# Side-chain swaps in a nanobody against an archaeal RNA-binding protein

The target is an RNA-binding protein from a Thermoprotei archaeon, or possibly one domain of it. The site centres on a largely hydrophobic strand, flanked by an acidic patch and by a helix bearing lysines.

Target sequence: MPKISKLWAEIEATVRIGKKGLSENIINEIKNQLKSRGVVKIKVLRNYAEATPNFDRFRFAEEIAEKTESVLLGVRGRCILLAEKKYALKLKPKSRKRRRR

Starting nanobody: EVQLVESGGGTVQPGGSLRLSCEVSGTIVPISASGWDRQAPGKQRELVATIFRSGTIRYADSVKGRFAISRDKDKNTVYLEMNNLKPEDTAVYYCDVYIFDRGSSNASFSWGQGTQVTVSS

Computed backbone of the complex, before any changes:
Amino acid sequence: MPKISKLWAEIEATVRIGKKGLSENIINEIKNQLKSRGVVKIKVLRNYAEATPNFDRFRFAEEIAEKTESVLLGVRGRCILLAEKKYALKLKPKSRKRRRR
Amino acid sequence: EVQLVESGGGTVQPGGSLRLSCEVSGTIVPISASGWDRQAPGKQRELVATIFRSGTIRYADSVKGRFAISRDKDKNTVYLEMNNLKPEDTAVYYCDVYIFDRGSSNASFSWGQGTQVTVSS
């Protein structure tokens, strides 16, 4: 089972969000990549972030996850890592240590 | 350290009803998504129902119209009401939670040990 840190290193950003923002076309593209690959990395372009008043990358990432019915695995800089819920259930990632009994 | 305790499983006849509960403890971070998945003998674990922090709900096609997920934020508890149960619903049902931690900028996932649901005549 891959760790989230491994996904960050190995998954290329295949969706970019520019000045047009989170359009219906972008939402559908994210859903399609989630369906085919289970995971997607998104790059929020600087021109969108700088043009958006009070831009909050974490809140934006949470919004994308909800609109695409996926789970937010992580945010690094302006990159967002999302996964299908069933893909995420197979991961054993923690920012710290995993617990079991 | 998140702990999940499922309860409410049991044996019922076809057409019967059960209500599963999952009490979540050991976290001060709001839960971003929670839900139920199940695993029948010899089968892969499958999603049954998910409720997101926003209130958005998703069900597997096989349970739509028969199952209802809900939550009680004050008790940190997630419920699954299962109606019109069928033999194919027989499985171990697991509660799951997803927490996104802004401090680490990463997700954490937790599952319970499961509760058995058996539907047989």

Numbering runs sequentially along each chain, without an antibody numbering scheme. All structures and all changes in binding are computed, and none has been checked by experiment.

In the starting model, the binder's CDR3 pairs its backbone with target L73 and V75, while binder R102 and D96 form salt bridges on either side. Each variant is made from the running best and compared with it.

1. Swapping T to R at position 50 and S to R at position 104 decreases predicted affinity. Binder T50 only grazes target K85, and binder S104 has no stable partner. The variant cannot be placed reliably, so repulsion between the new R50 and that lysine is only a possible cause. The starting design remains the running best.

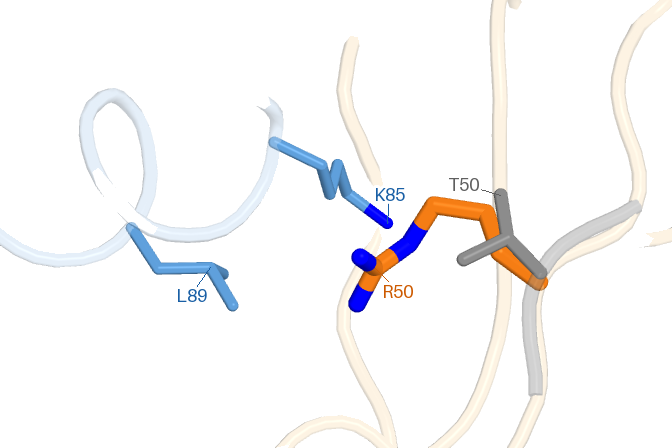
T to R at position 50, overlaid on the earlier pose, with the old side chain gray, the new one orange and target K85 and L89 blue. Dashes in these pictures mark polar contacts in a single prediction; the text follows the consensus of the predictions, so the two can differ.

2. With T to S at position 56, predicted affinity increases. The threonine in CDR2 makes no lasting contact, whereas serine rests against target E69 and hydrogen bonds to it. Losing a methyl group may let the hydroxyl approach the carboxylate. Binder F52 also gains contact with target S70, and this variant becomes the running best.

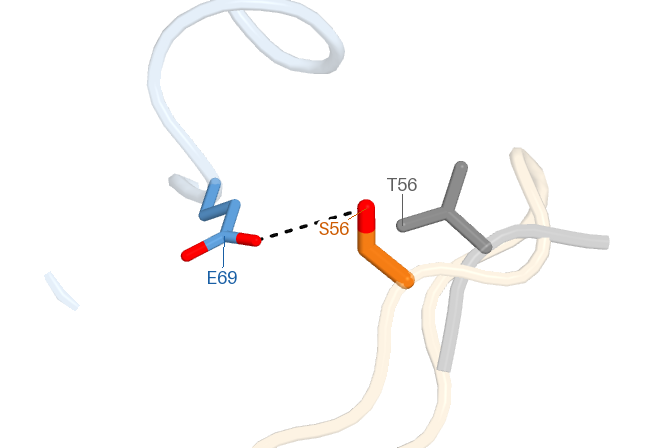
T to S at position 56, beside target E69.

3. F to W at position 52 leaves predicted affinity about the same. Phenylalanine lies against target E69 and S70; tryptophan lies against E66 and E69 and hydrogen bonds to the S70 backbone. The two arrangements seem to be of similar value, and the swap is not kept.

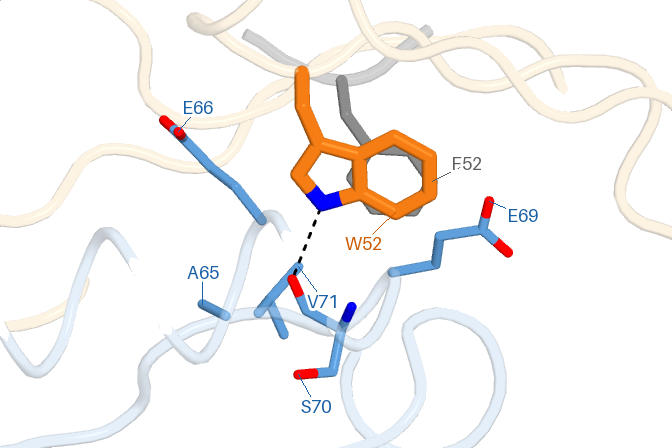
F to W at position 52, with target E66, E69 and S70.

4. The variant with G to W at position 35 and R to N at position 58 is inferior by the score. Binder W35 presses on target K85, and binder N58 touches target E69 without arginine's salt bridge. The pose shifts, so that target K85 gains a salt bridge to binder D37 but loses its hydrogen bond to binder T50. The added bulk may force this movement, though the swaps are not tested separately. Both are dropped.

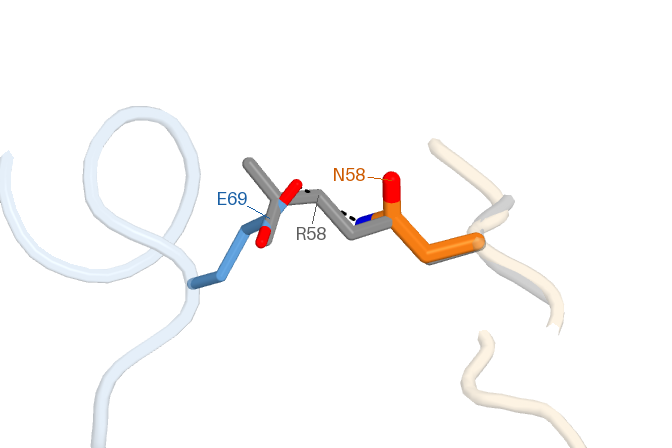
R to N at position 58 near target E69, with the old binder overlaid on the new pose.

5. Predicted affinity increases with N to E at position 106. The asparagine in CDR3 has no steady partner, while glutamate skims target I4, W8, L73, G74 and R76. Binder F109 also picks up target L91. Attraction to the target's positive R76 may help, but such light contacts leave the cause uncertain. The swap joins the running best.

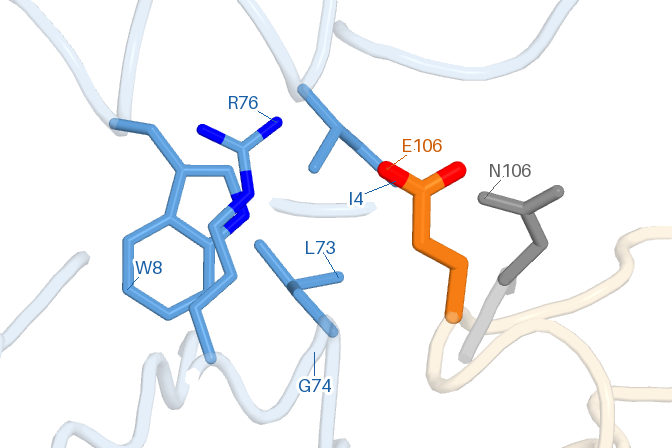
N to E at position 106, with target I4, W8, L73, G74 and R76.

6. Combining A to S at position 33 with R to W at position 102 decreases predicted affinity. Binder S33 gains a hydrogen bond to target K85. Binder W102 lies against target F58, R59 and E62 and hydrogen bonds to E62, but the salt bridges to D56 and E62 are gone. The backbone hydrogen bonds to target L73 and V75 also disappear, a plausible source of the decline. Neither swap is kept.

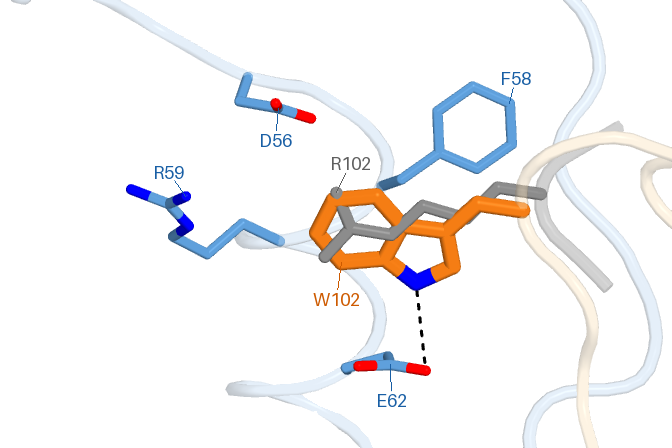
R to W at position 102, with target D56, F58, R59 and E62.

7. Y to K at position 98 brings a large decrease in predicted affinity. The tyrosine sits against target V71, K85 and A88. No dependable pose emerges for the variant, but a positive charge is probably ill suited to a hydrophobic patch beside a lysine. The running best stands.

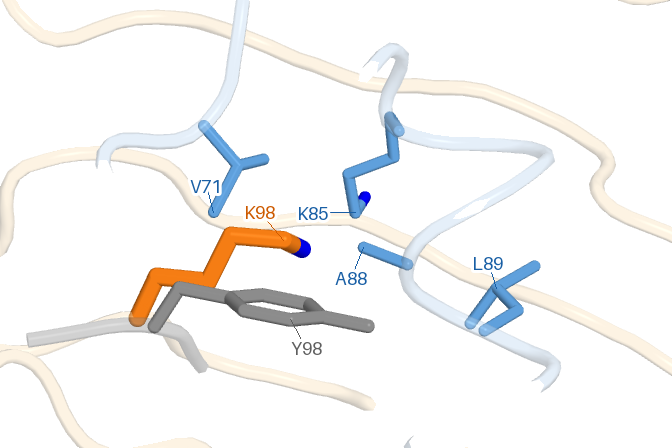
Y to K at position 98, overlaid on the earlier pose near target V71, K85 and A88.

8. After F to M at position 109, predicted affinity is essentially unchanged. The ring contacts target L73, L91, K92 and P93, whereas methionine only brushes I4, A88 and K92. The contacts do not explain why this costs so little. The swap is not adopted.

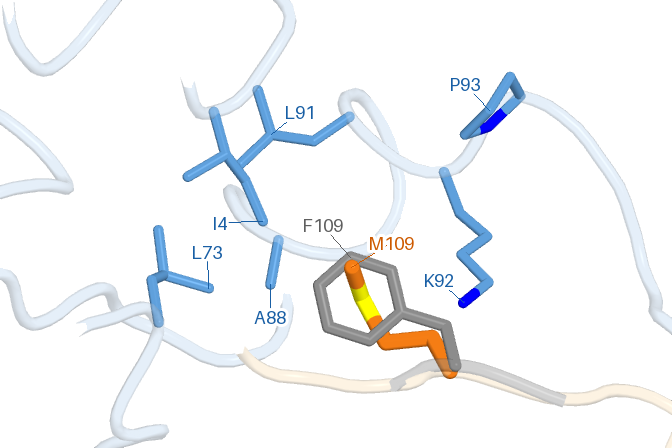
F to M at position 109, with target L73, A88, L91 and K92.

9. R to N at position 58 together with Y to V at position 98 is superior by the score. Binder N58 gives up the salt bridge to target E69, and binder V98 only just reaches target V71 and K85. Elsewhere, the backbone of binder S34 gains a hydrogen bond to target K85, and binder D96 meets target L89, though binder L47 and F109 lose some packing. Smaller side chains may let the binder settle differently, but neither swap can be credited alone. Both are carried forward.

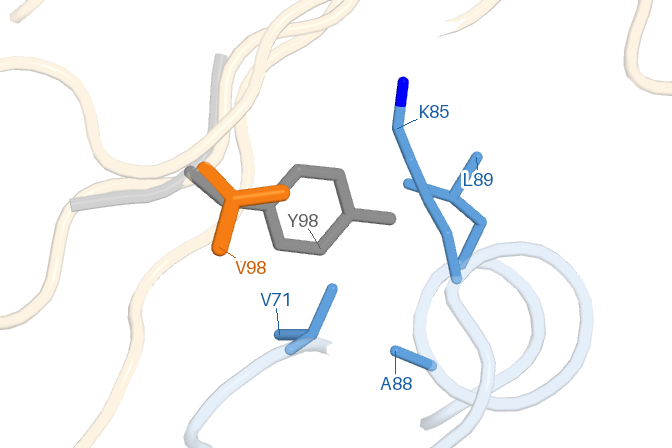
Y to V at position 98, with target V71, K85, A88 and L89.

10. Predicted affinity decreases sharply with R to L at position 102 and F to Y at position 109. Leucine keeps contact with target F58 but cannot form the salt bridges to D56 and E62. Tyrosine stays on target L73 and A88 and loses I4. Leaving the acids without a polar partner is a likely cost, although the added hydroxyl may also matter. The pair is discarded.

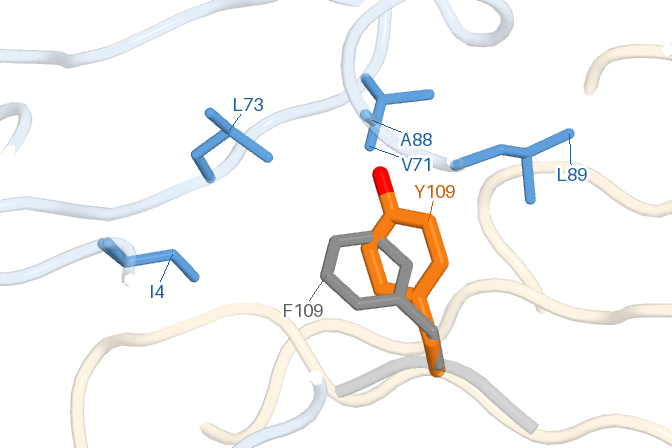
F to Y at position 109, with target I4, L73 and A88.

11. A to G at position 107 plus F to M at position 109 is inferior by the score. Glycine keeps the backbone hydrogen bond to target L73 but loses alanine's packing there. Methionine also leaves L73, lying on target A88 and L89. Less cover for the strand and a more flexible backbone could both contribute. The running best is unchanged.

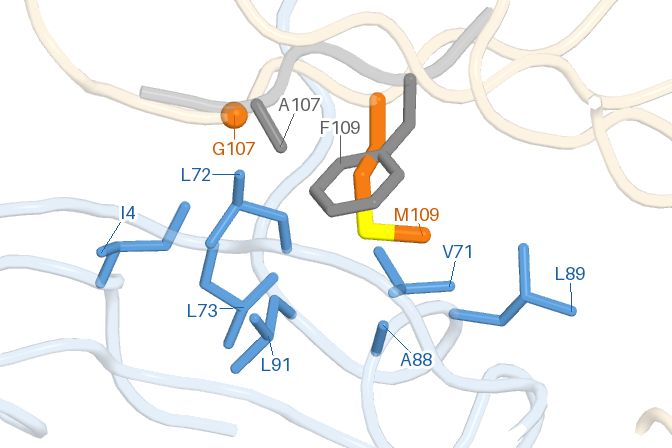
A to G at position 107 and F to M at position 109, with target L73, A88 and L89.

12. F to W at position 52, tried on the current running best, makes no appreciable difference to predicted affinity. The larger ring keeps target E69 and S70 and adds V71 and K85. Meanwhile binder D96 loses target L89, and binder F109 trades target L73 for V71, perhaps offsetting the gain. Phenylalanine stays.

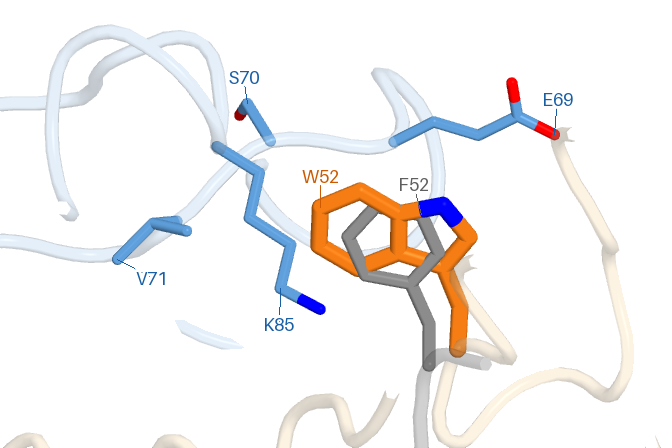
F to W at position 52, with target E69, S70, V71 and K85.

13. With R to W at position 102 and S to T at position 104, predicted affinity holds about level. Tryptophan spreads over target D56, F58, R59 and E62 and hydrogen bonds to E62, which may compensate for the lost salt bridges in a way leucine cannot. Binder position 104 has no stable contact before or after. Neither swap is retained.

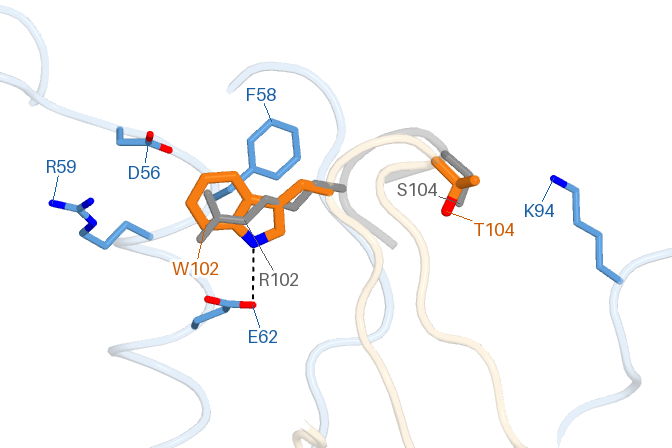
R to W at position 102 and S to T at position 104, with target D56, F58, R59 and E62.

14. The variant carrying D to Y at position 96 and F to S at position 109 is far inferior by the score. Tyrosine forfeits the salt bridge to target K85, and serine abandons target I4, L73 and A88, merely skimming L91 through S95. The pose shifts, and binder S34 and L47 also lose target K85. Removing a charge pair and hydrophobic packing together probably unseats the binder. Both swaps are dropped.

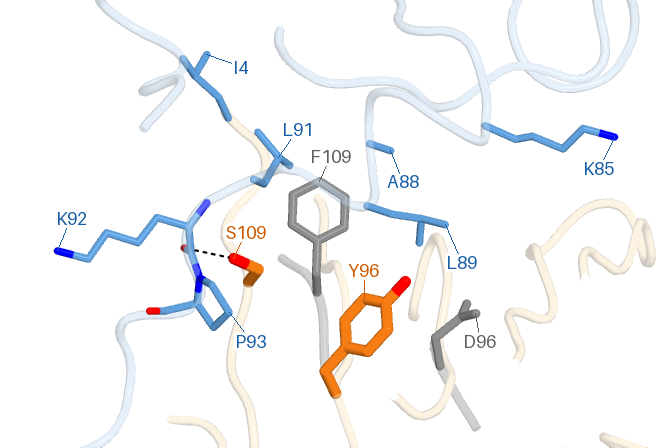
D to Y at position 96 and F to S at position 109, with target I4, K85, A88 and L89.

15. S to Q at position 32 with F to M at position 109 increases predicted affinity. Where serine has no steady contact, the longer glutamine reaches from CDR1 to target V71 and L72 and hydrogen bonds to the L72 backbone. Methionine exchanges target I4, L73 and A88 for L89, and binder A33 and V98 close in on target K85. Since methionine alone is neutral in variant 8, glutamine is the likelier contributor, but it is not tested alone. The pair enters the running best.

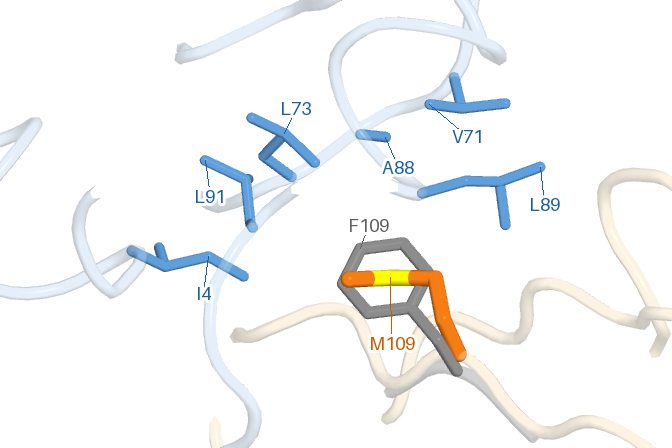
F to M at position 109, with target I4, L73, A88 and L89.

16. Swapping T to Y at position 50 and E to Q at position 106 greatly decreases predicted affinity. Tyrosine still touches target K85, but that lysine loses its hydrogen bonds to binder positions 50 and 34. Glutamine keeps the contact with target I4 while removing a negative charge. Either change could be responsible, and neither is kept.

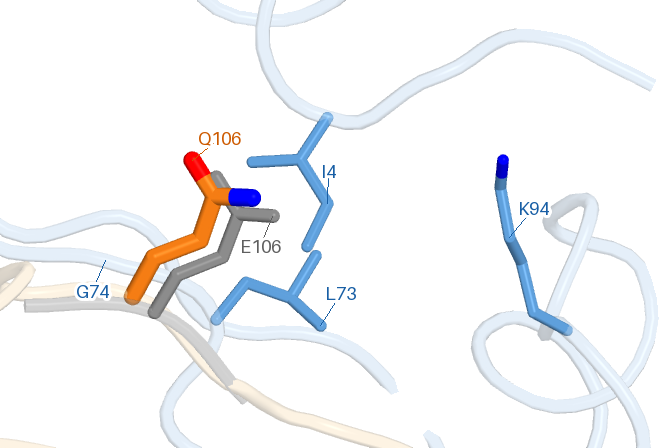
E to Q at position 106, with target I4, L73, G74 and K94.

The best design overall is variant 15, whose predicted affinity is far above that of the start and whose interface is modelled with confidence. It carries Q32, S56, N58, V98, E106 and M109.

Final nanobody: EVQLVESGGGTVQPGGSLRLSCEVSGTIVPIQASGWDRQAPGKQRELVATIFRSGSINYADSVKGRFAISRDKDKNTVYLEMNNLKPEDTAVYYCDVVIFDRGSSEASMSWGQGTQVTVSS

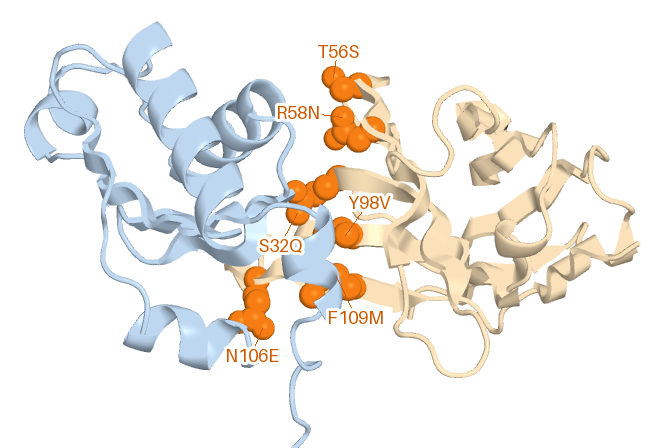
The final complex, with the target pale blue, the binder pale orange and side chains that differ from the start as orange spheres.

The predictions favor a binder that follows the target strand from V71 to V75. Binder S105 and A107 pair with its backbone, Q32 adds a side-chain hydrogen bond, and F100, V98 and A107 supply hydrophobic cover. Nearby, they favor glutamate at binder position 106 and a hydrophobic phenylalanine or methionine at 109.

Target K85 is best served in the models by an acid at binder position 96, a small hydroxyl side chain at 50 and the backbone of 34. On the acidic side, target E69 suits serine at binder position 56 and an aromatic ring at 52, while target D56, F58 and E62 suit arginine at binder position 102, with tryptophan tolerated in one setting.

The predictions argue against lysine at binder position 98. With less certainty, because the swaps come in pairs, they also disfavor bulk at 35 or 50, loss of the acid at 96 or 106, leucine at 102, glycine at 107 and a hydroxyl-bearing side chain at 109.